Designing a minibinder against N-acetylneuraminate epimerase

The target, N-acetylneuraminate epimerase from Bacteroidota (possibly a single domain of it), has this sequence: MADFPDKASNDLFCATVNGKIYTTMGFNGTMRSRETYCYDPVSNTWSALTIAPETYSGKAGFTIGDDFYVGTGFRGNNLVRIFKYNTVNDHWSRMENIPHGRMLGCGLSVAGKGYVLLGRFWNGALNGGRLLNDVAEYDPVSRGWTQLKPFPGGARQNASVFATDDEGFVLMGEDDVARKADVWSFKAR

The starting design is a minibinder of 63 residues: MSEESDLRIAGEVIDNKLYIYARTKDKIEYHLVYDGGKLRIIRPNVSEEARKLLESIKVKRFN

Co-folded model of the target and the binder:
Amino acid sequence: MADFPDKASNDLFCATVNGKIYTTMGFNGTMRSRETYCYDPVSNTWSALTIAPETYSGKAGFTIGDDFYVGTGFRGNNLVRIFKYNTVNDHWSRMENIPHGRMLGCGLSVAGKGYVLLGRFWNGALNGGRLLNDVAEYDPVSRGWTQLKPFPGGARQNASVFATDDEGFVLMGEDDVARKADVWSFKAR
Amino acid sequence: MSEESDLRIAGEVIDNKLYIYARTKDKIEYHLVYDGGKLRIIRPNVSEEARKLLESIKVKRFN
Repeated sequence: MADFPDKASNDLFCATVNGKIYTTMGFNGTMRSRETYCYDPVSNTWSALTIAPETYSGKAGFTIGDDFYVGTGFRGNNLVRIFKYNTVNDHWSRMENIPHGRMLGCGLSVAGKGYVLLGRFWNGALNGGRLLNDVAEYDPVSRGWTQLKPFPGGARQNASVFATDDEGFVLMGEDDVARKADVWSFKAR
Repeated sequence: MSEESDLRIAGEVIDNKLYIYARTKDKIEYHLVYDGGKLRIIRPNVSEEARKLLESIKVKRFN
């Protein structure tokens, strides 16, 4: 794999679309970047793409078709903004806000719909805010968000997510007490 | 992470199946596969600690 064009990046968003890897909104130890890149594993090359409209920490996202979506996170407040990047025409667009902002949530796509769930909402409280158990579903056809029933495994941050064609999976994560050791699945409706 | 174990869970989707790895930072990786609603160990030659962890994992459905 060719070297990543930026030096070191923390809190980098990554998405795979049509066999290529896209990265954006990394932190290189000095500044948070809006730089966006594509790695083509066939040619083993990196390409620079149009920079992201904004950049955040603790963001989440998902992919649908030729697009990836990235947003939420924190930049002085818990963000509701979602941006879409179209990998065919190298174009960023502002999408509908997610109903509730959060950082350190997770995102995935299942059966053509996007999901952002879990995370932490911090409003300046000394106890670090509150963990979330909500589940938001995005339908690209209606361009709308729907709040689904809460995740029953308990509010948490930093969970790992994976998807097959028709199932999503939520692995682990942590609350303020302990790391979780559970695995959950769901299907799109 | 658990007090009794430095094993970690990681995941990967290959060929539309979820593979779940139990691993340490620099040691043995162990595999579960979730396919068709069933979870099974596909690398049975594992340590007792890893086997116990993998056998305790259940996939719970929500939504």

The site combines strand residues of the target, including Phe162, Phe169 and Val183 through Phe186, with loops bearing Phe151, Pro152, Thr164, Asp165 and Met172. The binder meets it with three strands, a loop containing Asn16, and its C-terminal tail. Every residue numbered above 100 belongs to the target, and the rest to the binder. All structures here are computed, and the effects on binding are estimates that no experiment has checked. Each mutant is made from, and compared with, the best design so far, called the current lead.

1. What does M1R+F62M do, changing both ends of the binder? The pair is predicted to be tolerated, with little change, and is not kept. Position 1 makes no lasting contact with either side chain. Phe62 lies against the target's Phe151, Pro152, Val170 and Trp184 through Phe186, and forms a backbone hydrogen bond with Ser185. Methionine retains all of this except Val170, while the binder's Asn63 comes to rest on Phe186. A flexible hydrophobic side chain can apparently stand in for the ring.

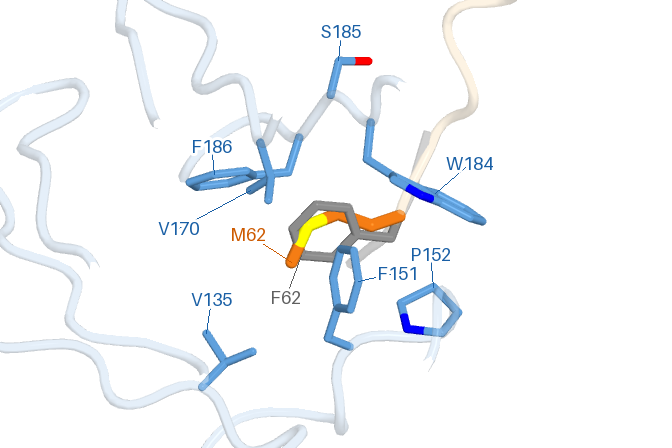
F62M near the target's Phe151, Pro152, Val170 and Trp184 through Phe186, with the old side chain gray, the new one orange and target residues blue. The close-ups each come from a single predicted structure, whose polar contacts are dashed; the discussion ignores those that don't recur across predictions.

2. How does I9V+N16K fare, in the first strand and the loop after it? It is inferior by the score and is dropped. In the current lead, Ile9 rests on the target's Met172, while Asn16 fits against Thr164 and Asp165 and hydrogen-bonds to the Asp165 backbone. The mutant cannot be placed reliably on the target. Either the shorter valine or the loss of the asparagine amide could be responsible.

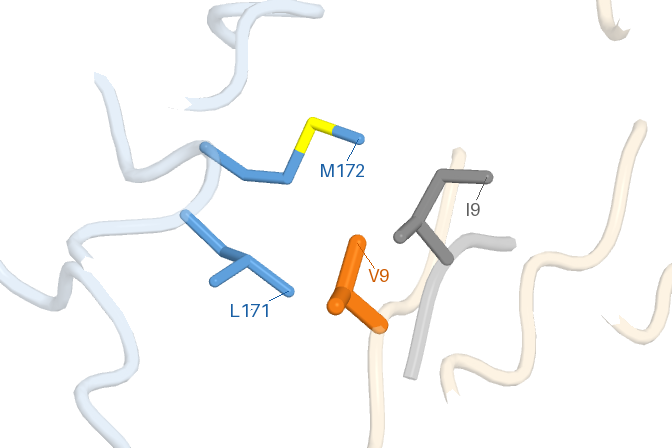
I9V beside the target's Leu171 and Met172.

3. What follows from K60P, in the tail? The replacement is expected to enhance affinity, and this mutant becomes the current lead. Lys60 makes backbone hydrogen bonds with the target's Val183 and Ser185 and lies against Trp184. Proline, having no backbone NH, gives up the Val183 bond but keeps the other contacts. The binder's Asn16 also gains a hydrogen bond to Asp165, and Val59 reaches Trp184. The rigid ring may hold the tail in a shape that suits the target strand, outweighing the lost bond.

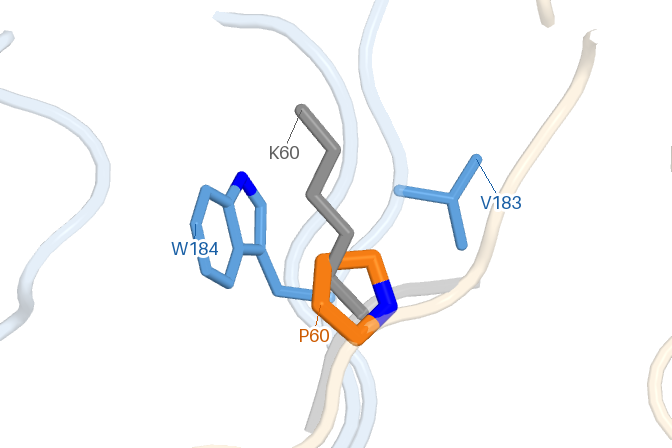
K60P beside the target's Val183 and Trp184.

4. What about R8E+P60E, with glutamates in the first strand and the tail? The predicted effect is negative, so Arg8 and Pro60 stay. Glu8 removes a positive charge near the target's Arg179 but finds no stable partner. Glu60 restores the backbone bond to Val183, yet the two contacts that arrived with proline disappear. This fits a benefit from tail rigidity, although the two replacements cannot be judged separately.

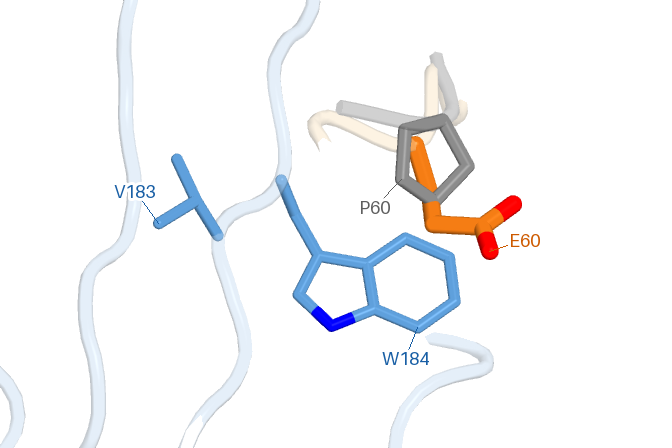
P60E beside the target's Val183 and Trp184.

5. Does I57L, in the loop leading into the tail, make a difference? It is expected to reduce affinity and is set aside. In the current lead, Ile57 has no persistent contact with the target, whereas leucine settles against Val183. The contacts therefore do not explain the result.

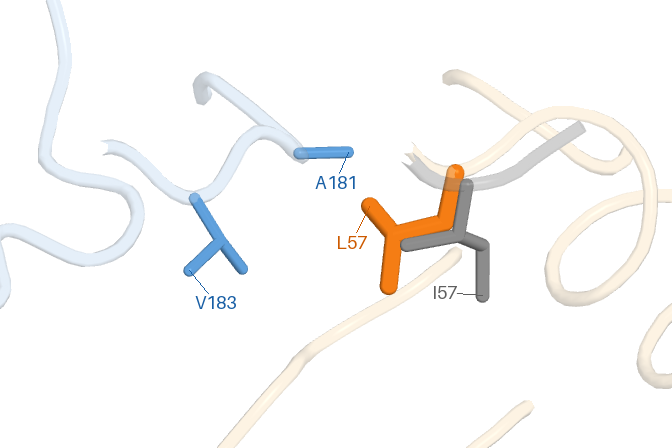
I57L near the target's Ala181 and Val183.

6. How does the first strand respond to V13W? This replacement is predicted to be severely damaging and is not kept. Val13 sits against the target's Thr164, and with tryptophan there the model finds no dependable binding arrangement. Valine is compact and favors strands, so the large indole probably demands more room than this spot offers.

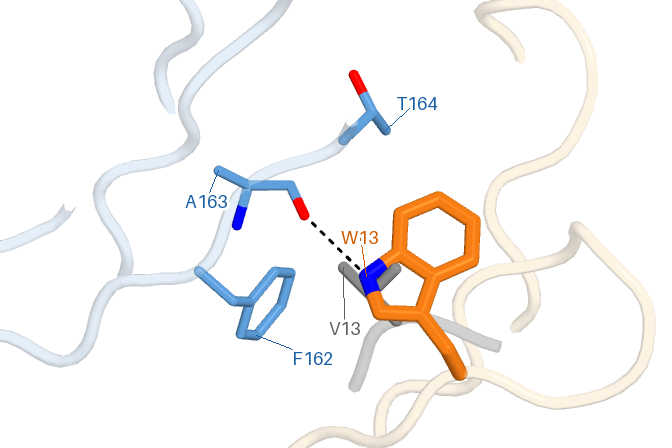
V13W beside the target's Phe162, Ala163 and Thr164.

7. What happens with V59D+N63T, both in the tail? The mutant is far inferior by the score and is discarded. Val59 nestles among the target's Phe169, Val183 and Trp184, while Asn63 only grazes Leu148, Phe186, Lys187 and Arg189. No convincing complex emerges for the mutant. Burying a carboxylate among hydrophobic residues is the likelier cause, though Thr63 may contribute.

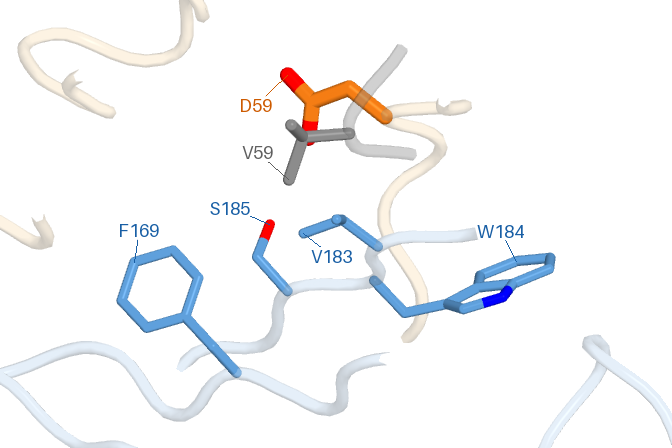
V59D with the target's Phe169, Val183, Trp184 and Ser185.

8. What is the effect of N16S, in the loop after the first strand? It is expected to reduce affinity sharply, and Asn16 stays. Asparagine fits against the target's Thr164 and Asp165 and hydrogen-bonds to Asp165, including its backbone. Serine loses these bonds and merely brushes both residues. Together with the earlier lysine mutant, this suggests that the amide's particular reach and geometry matter more than polarity alone.

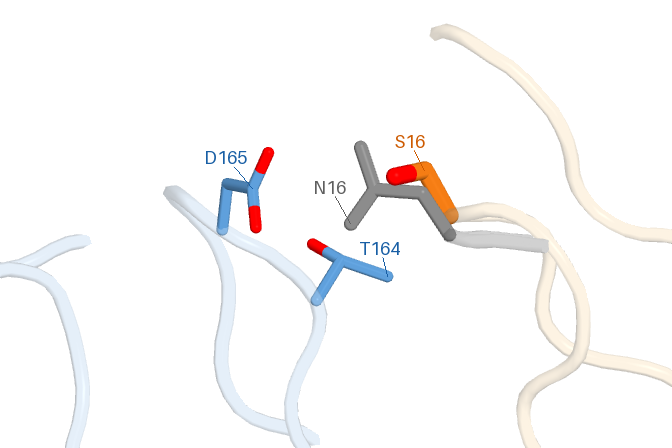
N16S beside the target's Thr164 and Asp165.

9. How does L7H+V13M compare, just before and within the first strand? Its predicted effect is strongly negative, and it is left behind. Leu7 lightly touches the target's Ala181, and histidine holds no contact. Met13 extends beyond Thr164 to Phe162 and Ala163, but the binder's Asn16 loses one hydrogen bond to Asp165. The longer side chain may gain its contacts by disturbing the neighboring loop, although His7 could share the blame.

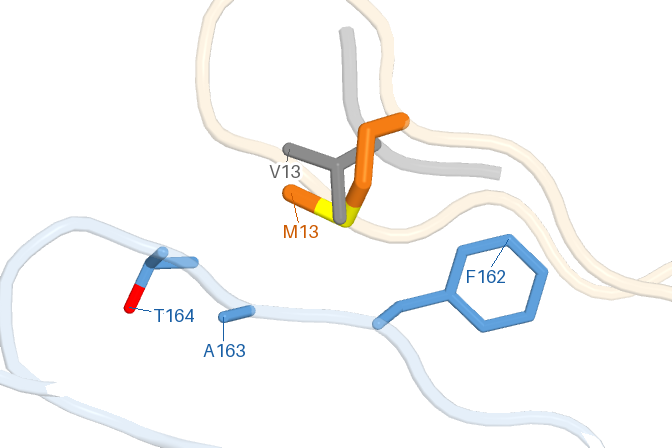
V13M with the target's Phe162, Ala163 and Thr164.

10. What comes of L7K+R61F, in loops near opposite ends of the binder? The pair is predicted to be highly damaging and is dropped. Leu7 has only its faint contact with Ala181, while Arg61 lies against the target's Lys187 despite their shared positive charge. Phenylalanine would remove that repulsion, yet the mutant has no trustworthy placement. The contacts do not reveal which replacement is at fault.

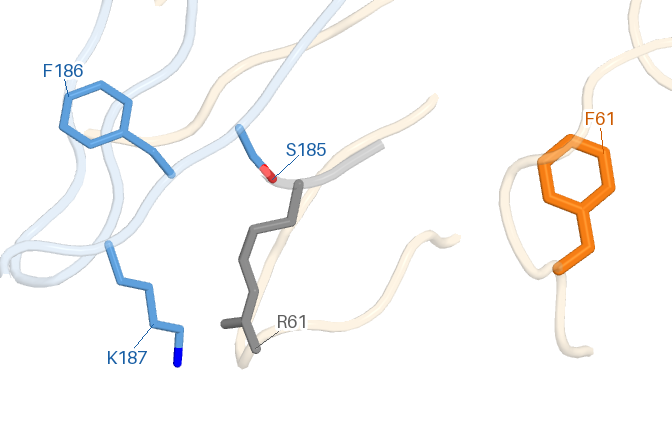
R61F near the target's Ser185, Phe186 and Lys187, with the mutant laid onto the earlier design's pose.

11. What does V13P+V59I do in the first strand and the tail? It is expected to reduce affinity greatly, so both valines remain. Val13 normally meets the target's Thr164, and Val59 meets Phe169, Val183 and Trp184, but the mutant's position on the target is uncertain. Proline within a strand can break backbone hydrogen bonding, and isoleucine's extra carbon might crowd its neighbors. Neither effect is isolated here.

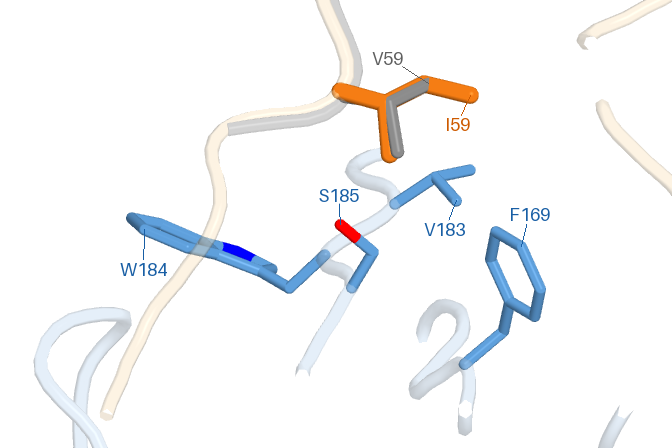
V59I with the target's Phe169, Val183, Trp184 and Ser185.

12. How does the tail take V59F on its own? The mutant is much inferior by the score and is not adopted. A ring might seem a natural partner for the target's Phe169 and Trp184, yet the model no longer settles on a credible complex. Considered alongside the aspartate and isoleucine mutants, this suggests a snug space suited to a small hydrophobic side chain.

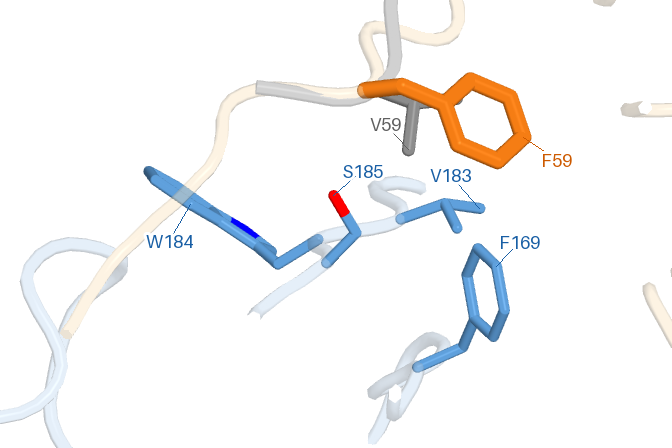
V59F with the target's Phe169, Val183, Trp184 and Ser185.

13. What about A10V+E12I, both in the first strand? The predicted effect is negative, and the current lead stands. Before and after, position 10 only skims the target's Leu171 and position 12 only skims Phe162. The added hydrophobic bulk brings no closer packing, and the binder's Val13 loses Thr164, perhaps because the strand shifts.

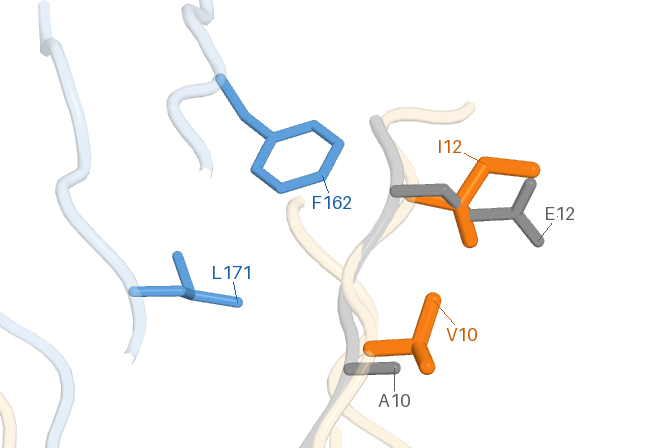
A10V+E12I near the target's Phe162 and Leu171.

14. What follows from A10G+R43N, in the first strand and a later loop? The pair is predicted to be advantageous, and both replacements enter the current lead. Gly10 grazes the target's Leu171 just as alanine does, and position 43 has no lasting contact with either side chain. The binder's Val59 even loses Trp184. The contacts do not account for the gain, and neither replacement can be credited alone.

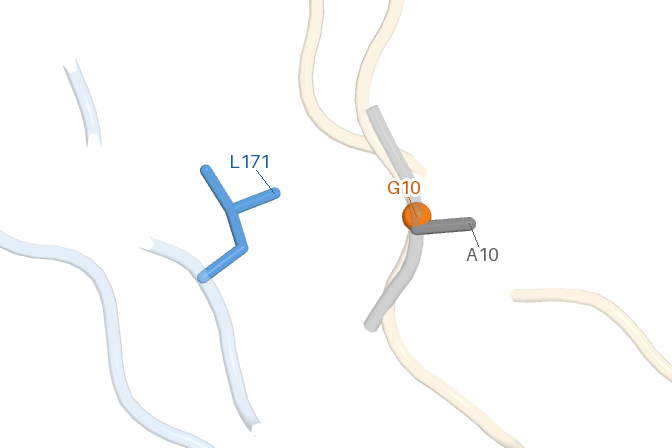
A10G near the target's Leu171.

15. How does G11A+L53F fare, in the first strand and the second helix? It is expected to reduce affinity and is not kept. Gly11 lightly touches the target's Phe162 and Leu171, whereas alanine presses on Phe162. Phe53 loses leucine's faint contact with Ala181. Elsewhere, the binder's Tyr34 gains Glu167, Val59 trades Phe169 for Trp184, and Ile57 loses the Val183 contact it has in the current lead. Either enlarged side chain may be nudging the binder out of position.

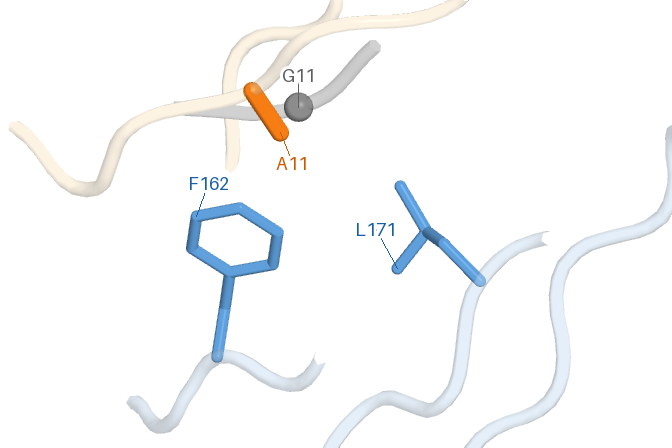
G11A beside the target's Phe162 and Leu171.

16. What does I57L do in this newer background? The mutant is inferior by the score, and isoleucine stays. This time Ile57 rests on the target's Val183, while leucine only brushes Ala181, and the binder's Val59 regains Trp184. Leucine thus fares worse whether it gains or loses the Val183 contact. Isoleucine's branching close to the backbone may instead help shape the binder's own loop.

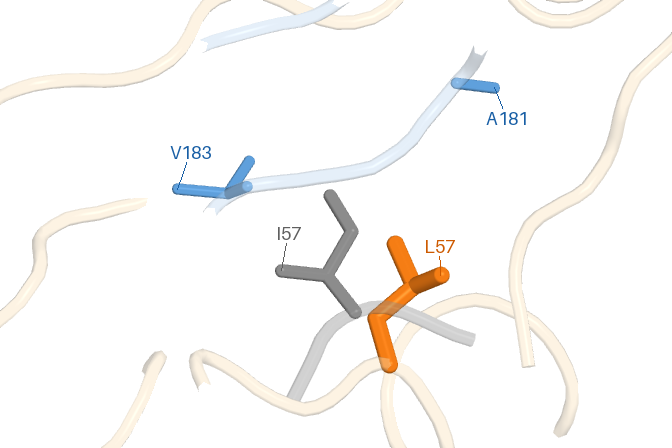
I57L near the target's Ala181 and Val183.

17. What is the effect of L7P+P44E, in two of the binder's loops? The pair is predicted to be tolerated without a clear gain, and it is not carried forward. Leu7 has no stable contact in the current lead, and proline just grazes the target's Arg179. Position 44 has none before or after. Both positions appear peripheral to the interface.

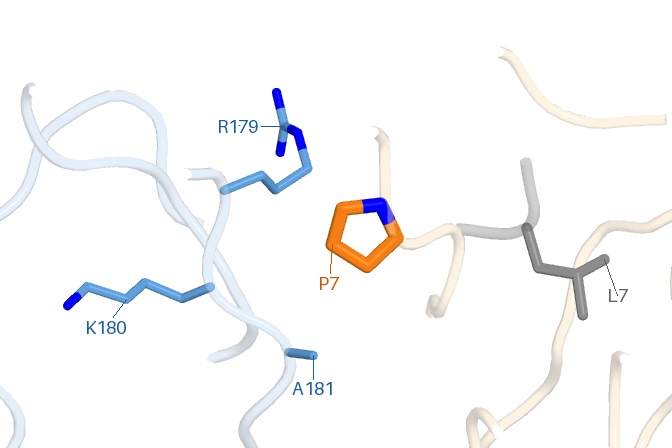
L7P near the target's Arg179, Lys180 and Ala181, with the old binder laid onto the new pose.

18. What comes of R40T+S56D, in the fourth strand and the loop before the tail? The mutant is superior by the score and becomes the current lead. Neither position holds a contact with the target, before or after, so direct interactions do not explain the result. Threonine favors strands and the pair makes the binder more negative, so effects on folding or overall charge are possible.

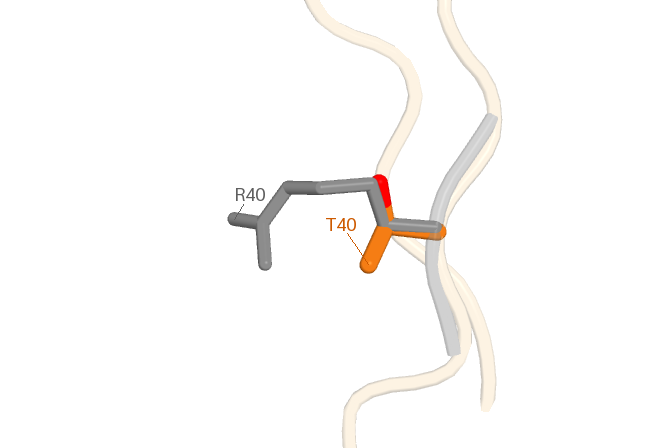
R40T, with no target residue close enough to be drawn.

The best design overall carries A10G+R40T+R43N+S56D+K60P. It is far superior to the start by the score, and its interface is predicted with confidence.

Its sequence is: MSEESDLRIGGEVIDNKLYIYARTKDKIEYHLVYDGGKLTIINPNVSEEARKLLEDIKVPRFN

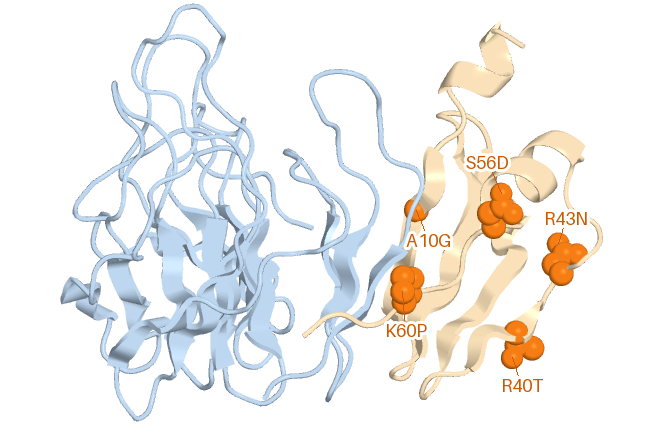
The whole final complex, with the target pale blue, the binder pale orange and side chains that differ from the start as orange spheres.

The predictions favor a binder whose tail follows the target's Val183 through Phe186 and makes backbone hydrogen bonds with Ser185. That tail does best with isoleucine at 57, a compact valine at 59 against Phe169 and Val183, and proline at 60 against Trp184. Position 62 suits a large hydrophobic side chain near Phe151 and Pro152, with phenylalanine retained and methionine apparently acceptable. In the final model, Arg61 also forms a salt bridge with the target's Glu167.

Along the first strand and its loop, the predictions favor small residues at 10 and 11, valine at 13 against Thr164, and asparagine at 16 to hydrogen-bond with Asp165. Ile9 covers the target's Met172 and Ala181. Leu18, Ile20 and Tyr34 add packing against Phe162, Phe169 and Val183, though these three are never varied.

The clearest things to avoid are bulky rings at 13 or 59, serine at 16 and leucine at 57. Paired replacements also caution against a charge at 59 or proline at 13. Extra contacts, or the removal of a like-charge pair, do not by themselves ensure better predicted binding to this target.